# Reading a minibinder's interface with a Kroppenstedtia CxxH/CxxC protein

Let us begin with the surface the binder covers: a hydrophobic patch framed by short helices and loops, with acidic side chains and exposed backbone around its rim. It belongs to our target, a BA_5709 family CxxH/CxxC protein from Kroppenstedtia.

Here is the target: MARMMCKCGETLSTVQVPNEIELFVYTDFEMDEINAMEINDPLDIPDPEREVWRCPHCERIYVFDGNKVIRTYVLEEDEEGENGGK

And here is the starting minibinder, 74 residues long: SPRKITQKKLENWVNKVKERFEALGISFEFELTEDELIVYVEGKRMVFVVGDDNADKILALLNLKKLLRQKEAQ

Computed backbone of the complex, before any changes:
């Protein structure tokens, strides 16, 4: 999937390369595997197991399984470094 | 201990990417400094920070891999 509407109403697209939506997230084990590889072709670098997008407007994080969102994380409401809500 | 991706190894990998773009008839030029990989594809300039961390180099390569896949699909 190259495009999705965020719950905040923002259209998210990963068509542009690079983009500020798609995060490449590896576990330490995945990174250890990559660091140990004898890679001669950059196309052989394995993609992260989990596709992760971040909305740059509301900072929601989406985790995908294929084209399906399986987790949504939402920024806590009570401040961006300000005194928290009451 | 993880094996370090040297600037020379990164250069060799980017040259392989260049070969793949050129096989499609697409212009690809690059310059690699100590801190940056600068790439020109069809006149569009991209800059990737590539410090000592393997992660920076892998991120740059993943973006180039994605771009190549897009061009191959067209």
């Amino acid at each position: 999937m190259a495009r999705m509407m965020c719950k905040c109403g923002e259209t998210l697209s990963t068509v542009q390369v690079p983009n500020e939506i798609e995060l490449f997230v590896y576990t330490d084990f995945e990174m250890d595997e990559i660091n140990a590889m004898e890679i001669n072709d950059p196309l052989d670098i394995p993609d992260p197991e989990r596709e992760v997008w971040r909305c740059p407007h509301c900072e929601r994080i989406y985790v995908f399984d294929g084209n399906k969102v399986i987790r949504t994380y939402v920024l806590e409401e009570d401040e961006e470094g300000e005194n928290g809500g009451k | 201990s993880p094996r370090k991706i040297t600037q020379k190894k990164l250069e060799n990998w980017v040259n392989k990417v260049k070969e793949r773009f050129e096989a499609l008839g697409i212009s690809f030029e690059f310059e690699l400094t100590e801190d940056e990989l600068i790439v020109y594809v069809e006149g569009k300039r991209m800059v990737f920070v590539v410090g000592d961390d393997n992660a920076d180099k892998i991120l740059a390569l993943l973006n180039l891999k994605k771009l190549l896949r897009q061009k191959e699909a067209q």

All structures here are computed, and every verdict on binding comes from a prediction about the interface, not a measurement.

The binder meets this surface mainly through two helices. Each round makes one or two substitutions in the parent sequence, meaning the best design so far, and only an improvement is carried forward.

## The far end of helix 2

We start with Q70V, and predicted affinity decreases. The binder's glutamine, at the end of helix 2, hydrogen bonds to the backbone of target V15. Valine's side chain cannot do that and finds no lasting contact, which probably explains the loss.

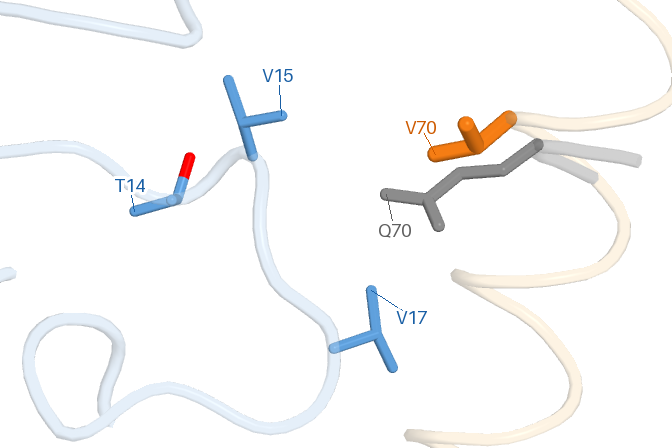
Q70V beside target T14, V15 and V17, with the old side chain gray, the new one orange and target residues blue. Here and below, any dashes link polar atoms that lie close in one sampled model; the text goes by what most predictions agree on, which may be fewer bonds.

Round 2 pairs N63Q with Q70R, leaving predicted affinity about the same. Binder position 63 shifts from target V17 to F24, while the arginine keeps the bond to target V15 and adds bonds to T14. Meanwhile binder K66 loses its hold on target T14 and V17, so gains and losses may cancel.

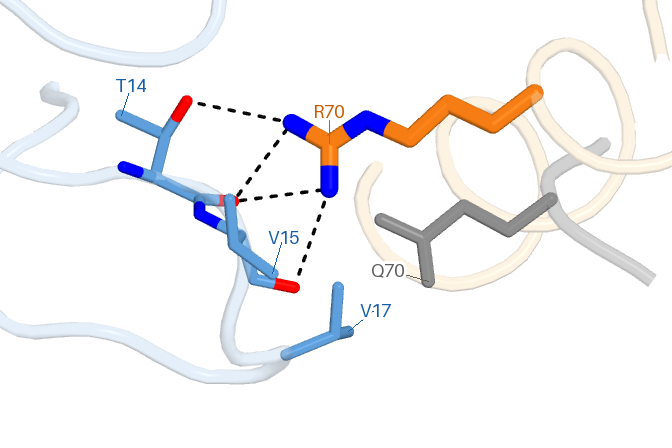
Q70R with target T14, V15 and V17.

Next come K44R in strand 3 and K65D in helix 2, giving a far poorer predicted binder. The variant cannot be placed reliably, so we reason from the parent sequence. There binder K44 has no stable contact, whereas K65 bonds to the backbone of target L43 and I45 and pairs with D47. An aspartate facing that acid is the likelier culprit.

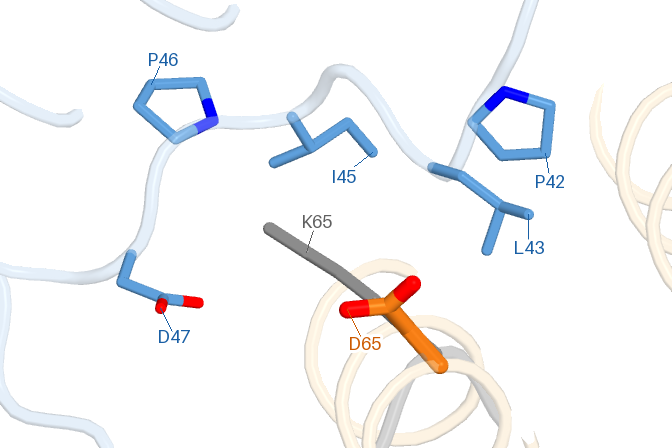
K65D near target L43, I45 and D47.

## Contacts around target P42 and T14

Round 4 makes V17F in the binder's helix 1, and predicted affinity increases. Valine touches target P42; the larger phenylalanine reaches L43 too, plausibly covering this hydrophobic spot more fully. Binder W13 also gains target I45, though binder L61 loses P42. V17F joins the parent sequence.

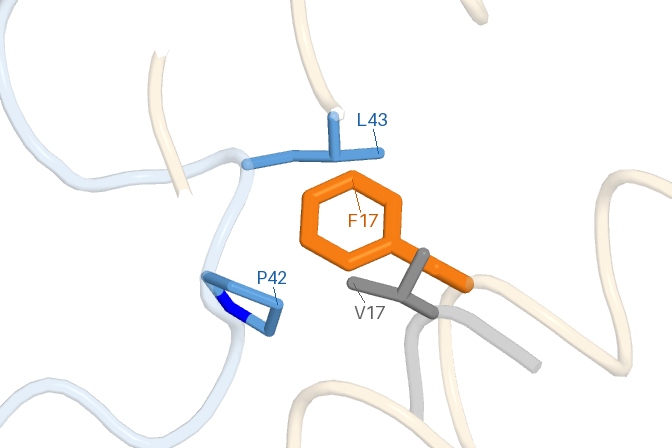
Binder substitution V17F against target P42 and L43.

K66T, in helix 2, is predicted to impair binding severely. The lysine bonds to the backbone of target T14, lies against V17 and forms a salt bridge with E22. Short, uncharged threonine is unlikely to do all that, although we have no trustworthy model of its complex.

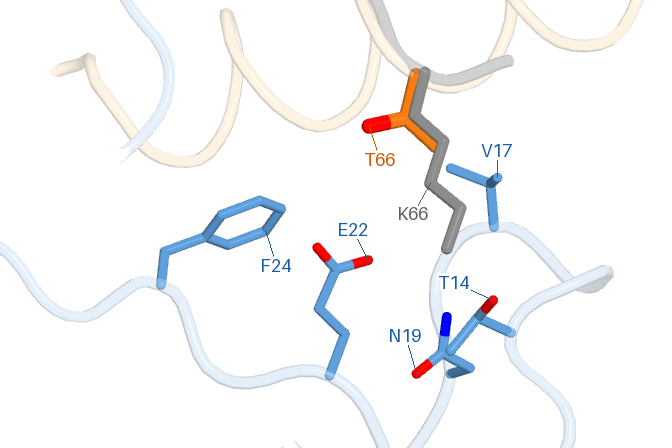
K66T among target T14, V17 and E22.

## Along the target from M31 to L43

Round 6 combines W13R in helix 1 with N54L in helix 2, and the result is a better predicted binder. Arginine gives up tryptophan's packing against target P42 and I45, keeps I39, and bonds to the backbone of I34, N35 and M37. Leucine trades a hydrogen bond to target N35 for packing against M31 and N35. Either could be helping, and both are carried forward.

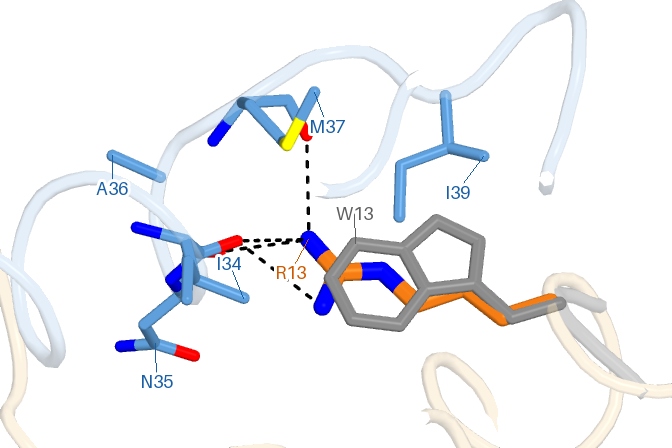
W13R by target I34, N35, M37 and I39, with the old binder laid onto the new pose.

With R20M, in helix 1, predicted affinity decreases sharply. The arginine forms a salt bridge with target D41 and rests against P42 and L43; methionine keeps only P42. Binder R13 and F17 shed contacts too. Both charge and reach may matter here.

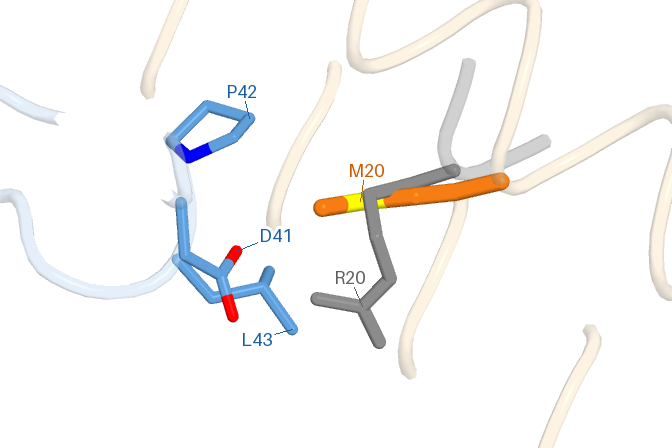
R20M facing target D41, P42 and L43.

Round 8 tries L54N alone, which is predicted to impair binding. Asparagine still touches target N35 but loses M31. This isolates one half of round 6: leucine contributes, presumably because a nonpolar side chain suits the neighbouring methionine.

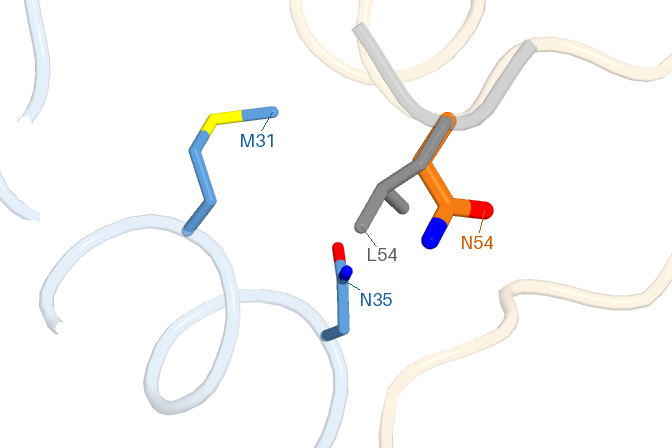
L54N beside target M31 and N35.

Put K16I together with L54N, and we again have a poorer predicted binder than the parent sequence. In helix 1, isoleucine touches target P42 just as lysine does. Asparagine loses target M31 and only grazes N35, while binder R13 rearranges its backbone bonds. L54N could account for the decline, so we learn little about isoleucine.

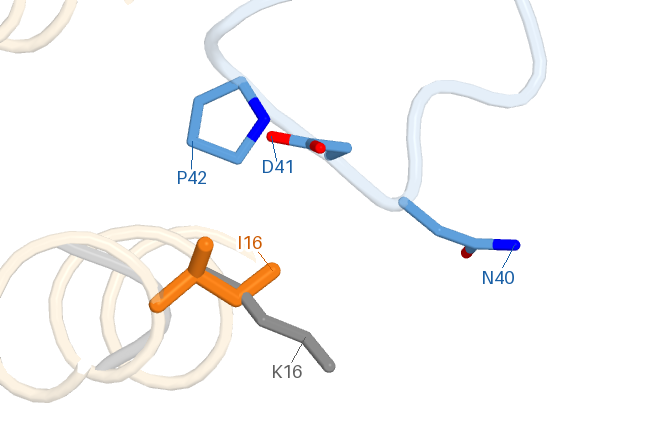
K16I near target N40, D41 and P42, with the old binder laid onto the new pose.

## Across both binder helices

In round 10, R13W and N63H arrive together, and predicted affinity decreases. Tryptophan exchanges arginine's bonds to target I34, N35 and M37 for a backbone bond to I39 and packing against P42 and I45. Histidine keeps target V17 and P18 and adds F24. Binder K9, F17 and R20 lose contacts while R3 gains some, and none of this singles out a cause.

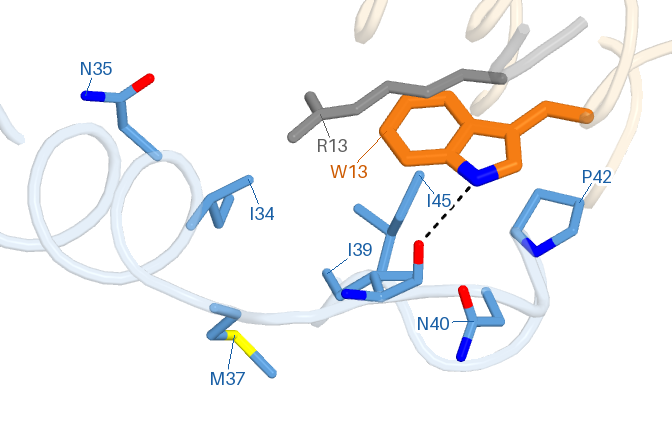
R13W among target I34, N35, M37, I39, P42 and I45.

L54N with R69K makes a far poorer predicted binder. Asparagine swaps leucine's packing for a hydrogen bond to target N35, and binder K9 and R13 lose backbone bonds nearby. The drop exceeds that of L54N alone, suggesting that R69K, late in helix 2, adds a cost. Yet lysine keeps the salt bridge to target D47, so its contacts do not tell us why.

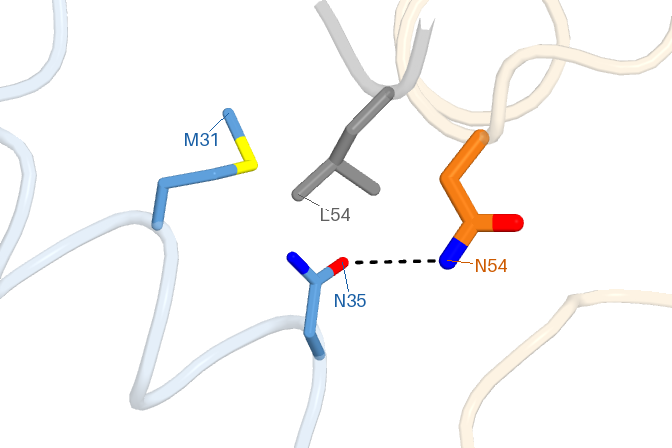
L54N with target M31 and N35.

Round 12 brings R13W with L61M, and the pair is predicted to improve binding. Tryptophan again replaces arginine's backbone bonds with one to target I39, and lies against I39, P42 and I45. From helix 2, methionine reaches both P42 and I45, where leucine touches only I45. Since R13W also appears in round 10, its partner seems to matter; perhaps flexible methionine fills out the packing beside the ring. Both enter the parent sequence.

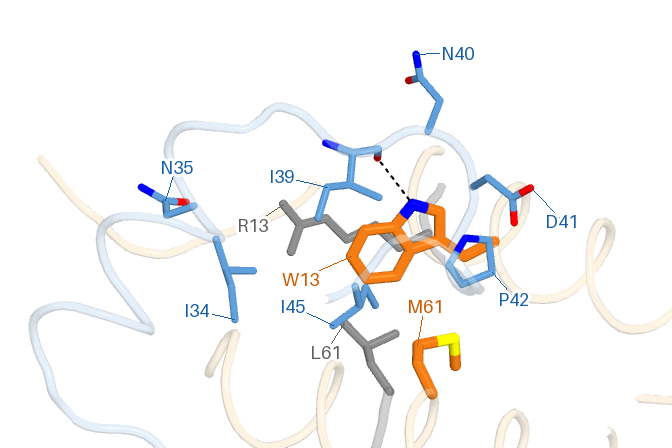
R13W and L61M around target I39, P42 and I45.

With K16E and L59F, predicted affinity is essentially unchanged. Glutamate retains lysine's contact with target P42, though it puts a negative charge near D41. In helix 2, phenylalanine meets target F24 as leucine does. The preserved packing may explain the tie, and neither substitution is kept.

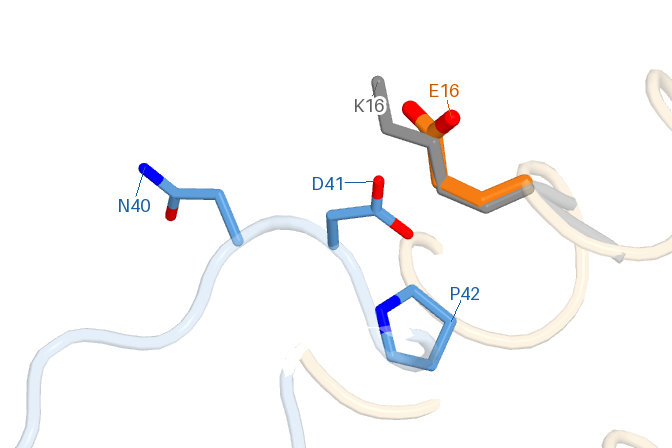
K16E beside target N40, D41 and P42.

Round 14 tests K4S, in the binder's opening loop, with W13Y. Predicted affinity decreases. Lysine only brushes target N35, whereas serine bonds to it through its own backbone. Tyrosine keeps the bond to target I39 but touches N40 in place of I45, and binder M61 loses target P42. Thinner hydrophobic packing is a plausible cause, though the substitutions are not separated.

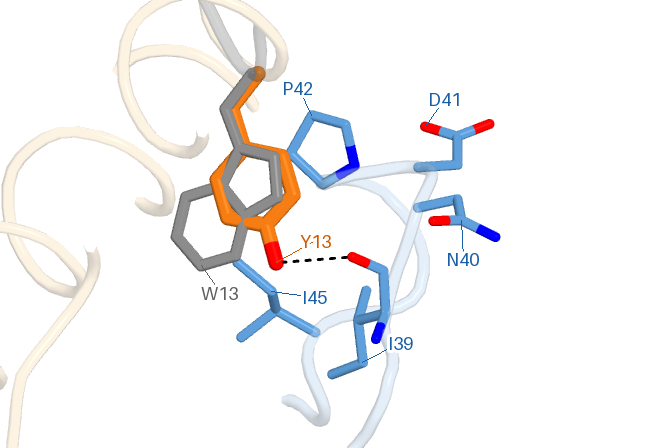
W13Y with target I39, N40, P42 and I45.

## Helix 2 and the target's loops

K65I and L67Q together are predicted to impair binding greatly. No dependable complex emerges for us to inspect. Isoleucine cannot supply lysine's salt bridge to target D47 or its bond to the I45 backbone, and glutamine puts a polar group where leucine meets target V17. Either may hurt, though the result echoes the loss of binder K65 in round 3.

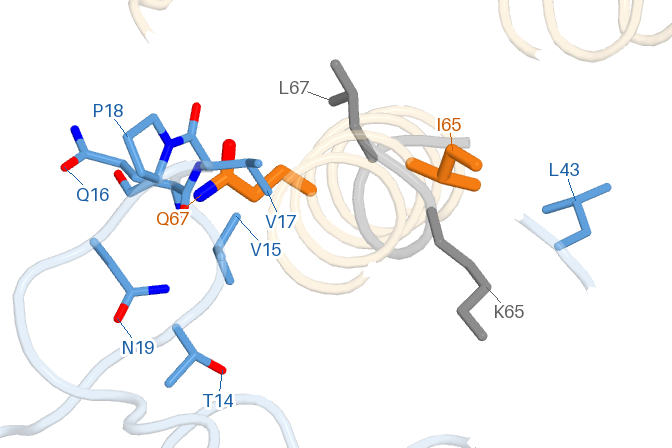
K65I and L67Q near target V17 and L43, with the variant laid onto the earlier design's pose.

Round 16 combines K66Y and Q70L, yielding a much poorer predicted binder. Tyrosine retains target V17 but loses lysine's bonds to T14 and salt bridge with E22. Leucine gives up the backbone bond to target V15 and scarcely reaches the loop. As in rounds 1 and 5, removing these long polar side chains appears costly.

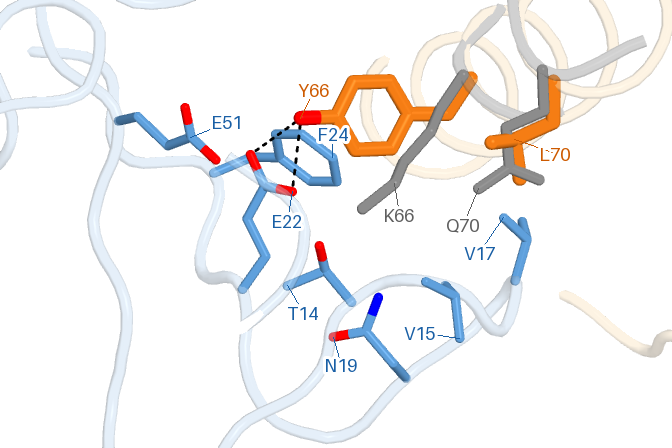
K66Y and Q70L among target T14, V15, V17 and E22.

## What this surface asks of a binder

The best design overall comes from round 12: SPRKITQKKLENWVNKFKERFEALGISFEFELTEDELIVYVEGKRMVFVVGDDLADKILAMLNLKKLLRQKEAQ

It carries V17F, N54L and L61M, with tryptophan back at position 13. It is a far better predicted binder than the start, and its interface is modelled with confidence.

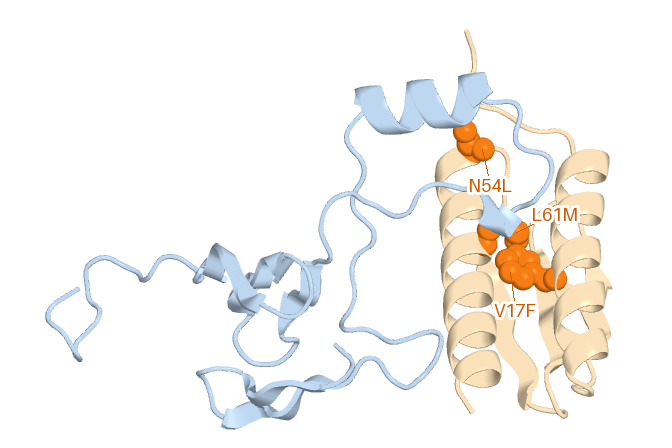
The final complex, with the target pale blue, the binder pale orange and side chains that differ from the start as orange spheres.

So what do we take away? At the centre, the predictions favor generous hydrophobic side chains: binder F17 over target P42 and L43, and binder W13 with M61 over target P42 and I45. Position 13 depends on its company, since arginine also serves there in an improved design. Beside target M31, binder position 54 does better with leucine than asparagine.

Around the rim, they favor long side chains that reach acids and exposed backbone: binder K65 and R69 toward target D47, binder K66 toward target E22 and T14, and binder Q70 toward target V15, where arginine appears tolerable. Binder R20 is strongly preferred to methionine, although its salt bridge to target D41 is absent from the final model.

Binder positions 16 and 59 look more forgiving, on the evidence of one paired change. What the predictions discourage most is replacing the rim's positive side chains with neutral or acidic ones, and R69K warns that even keeping the charge may not be enough.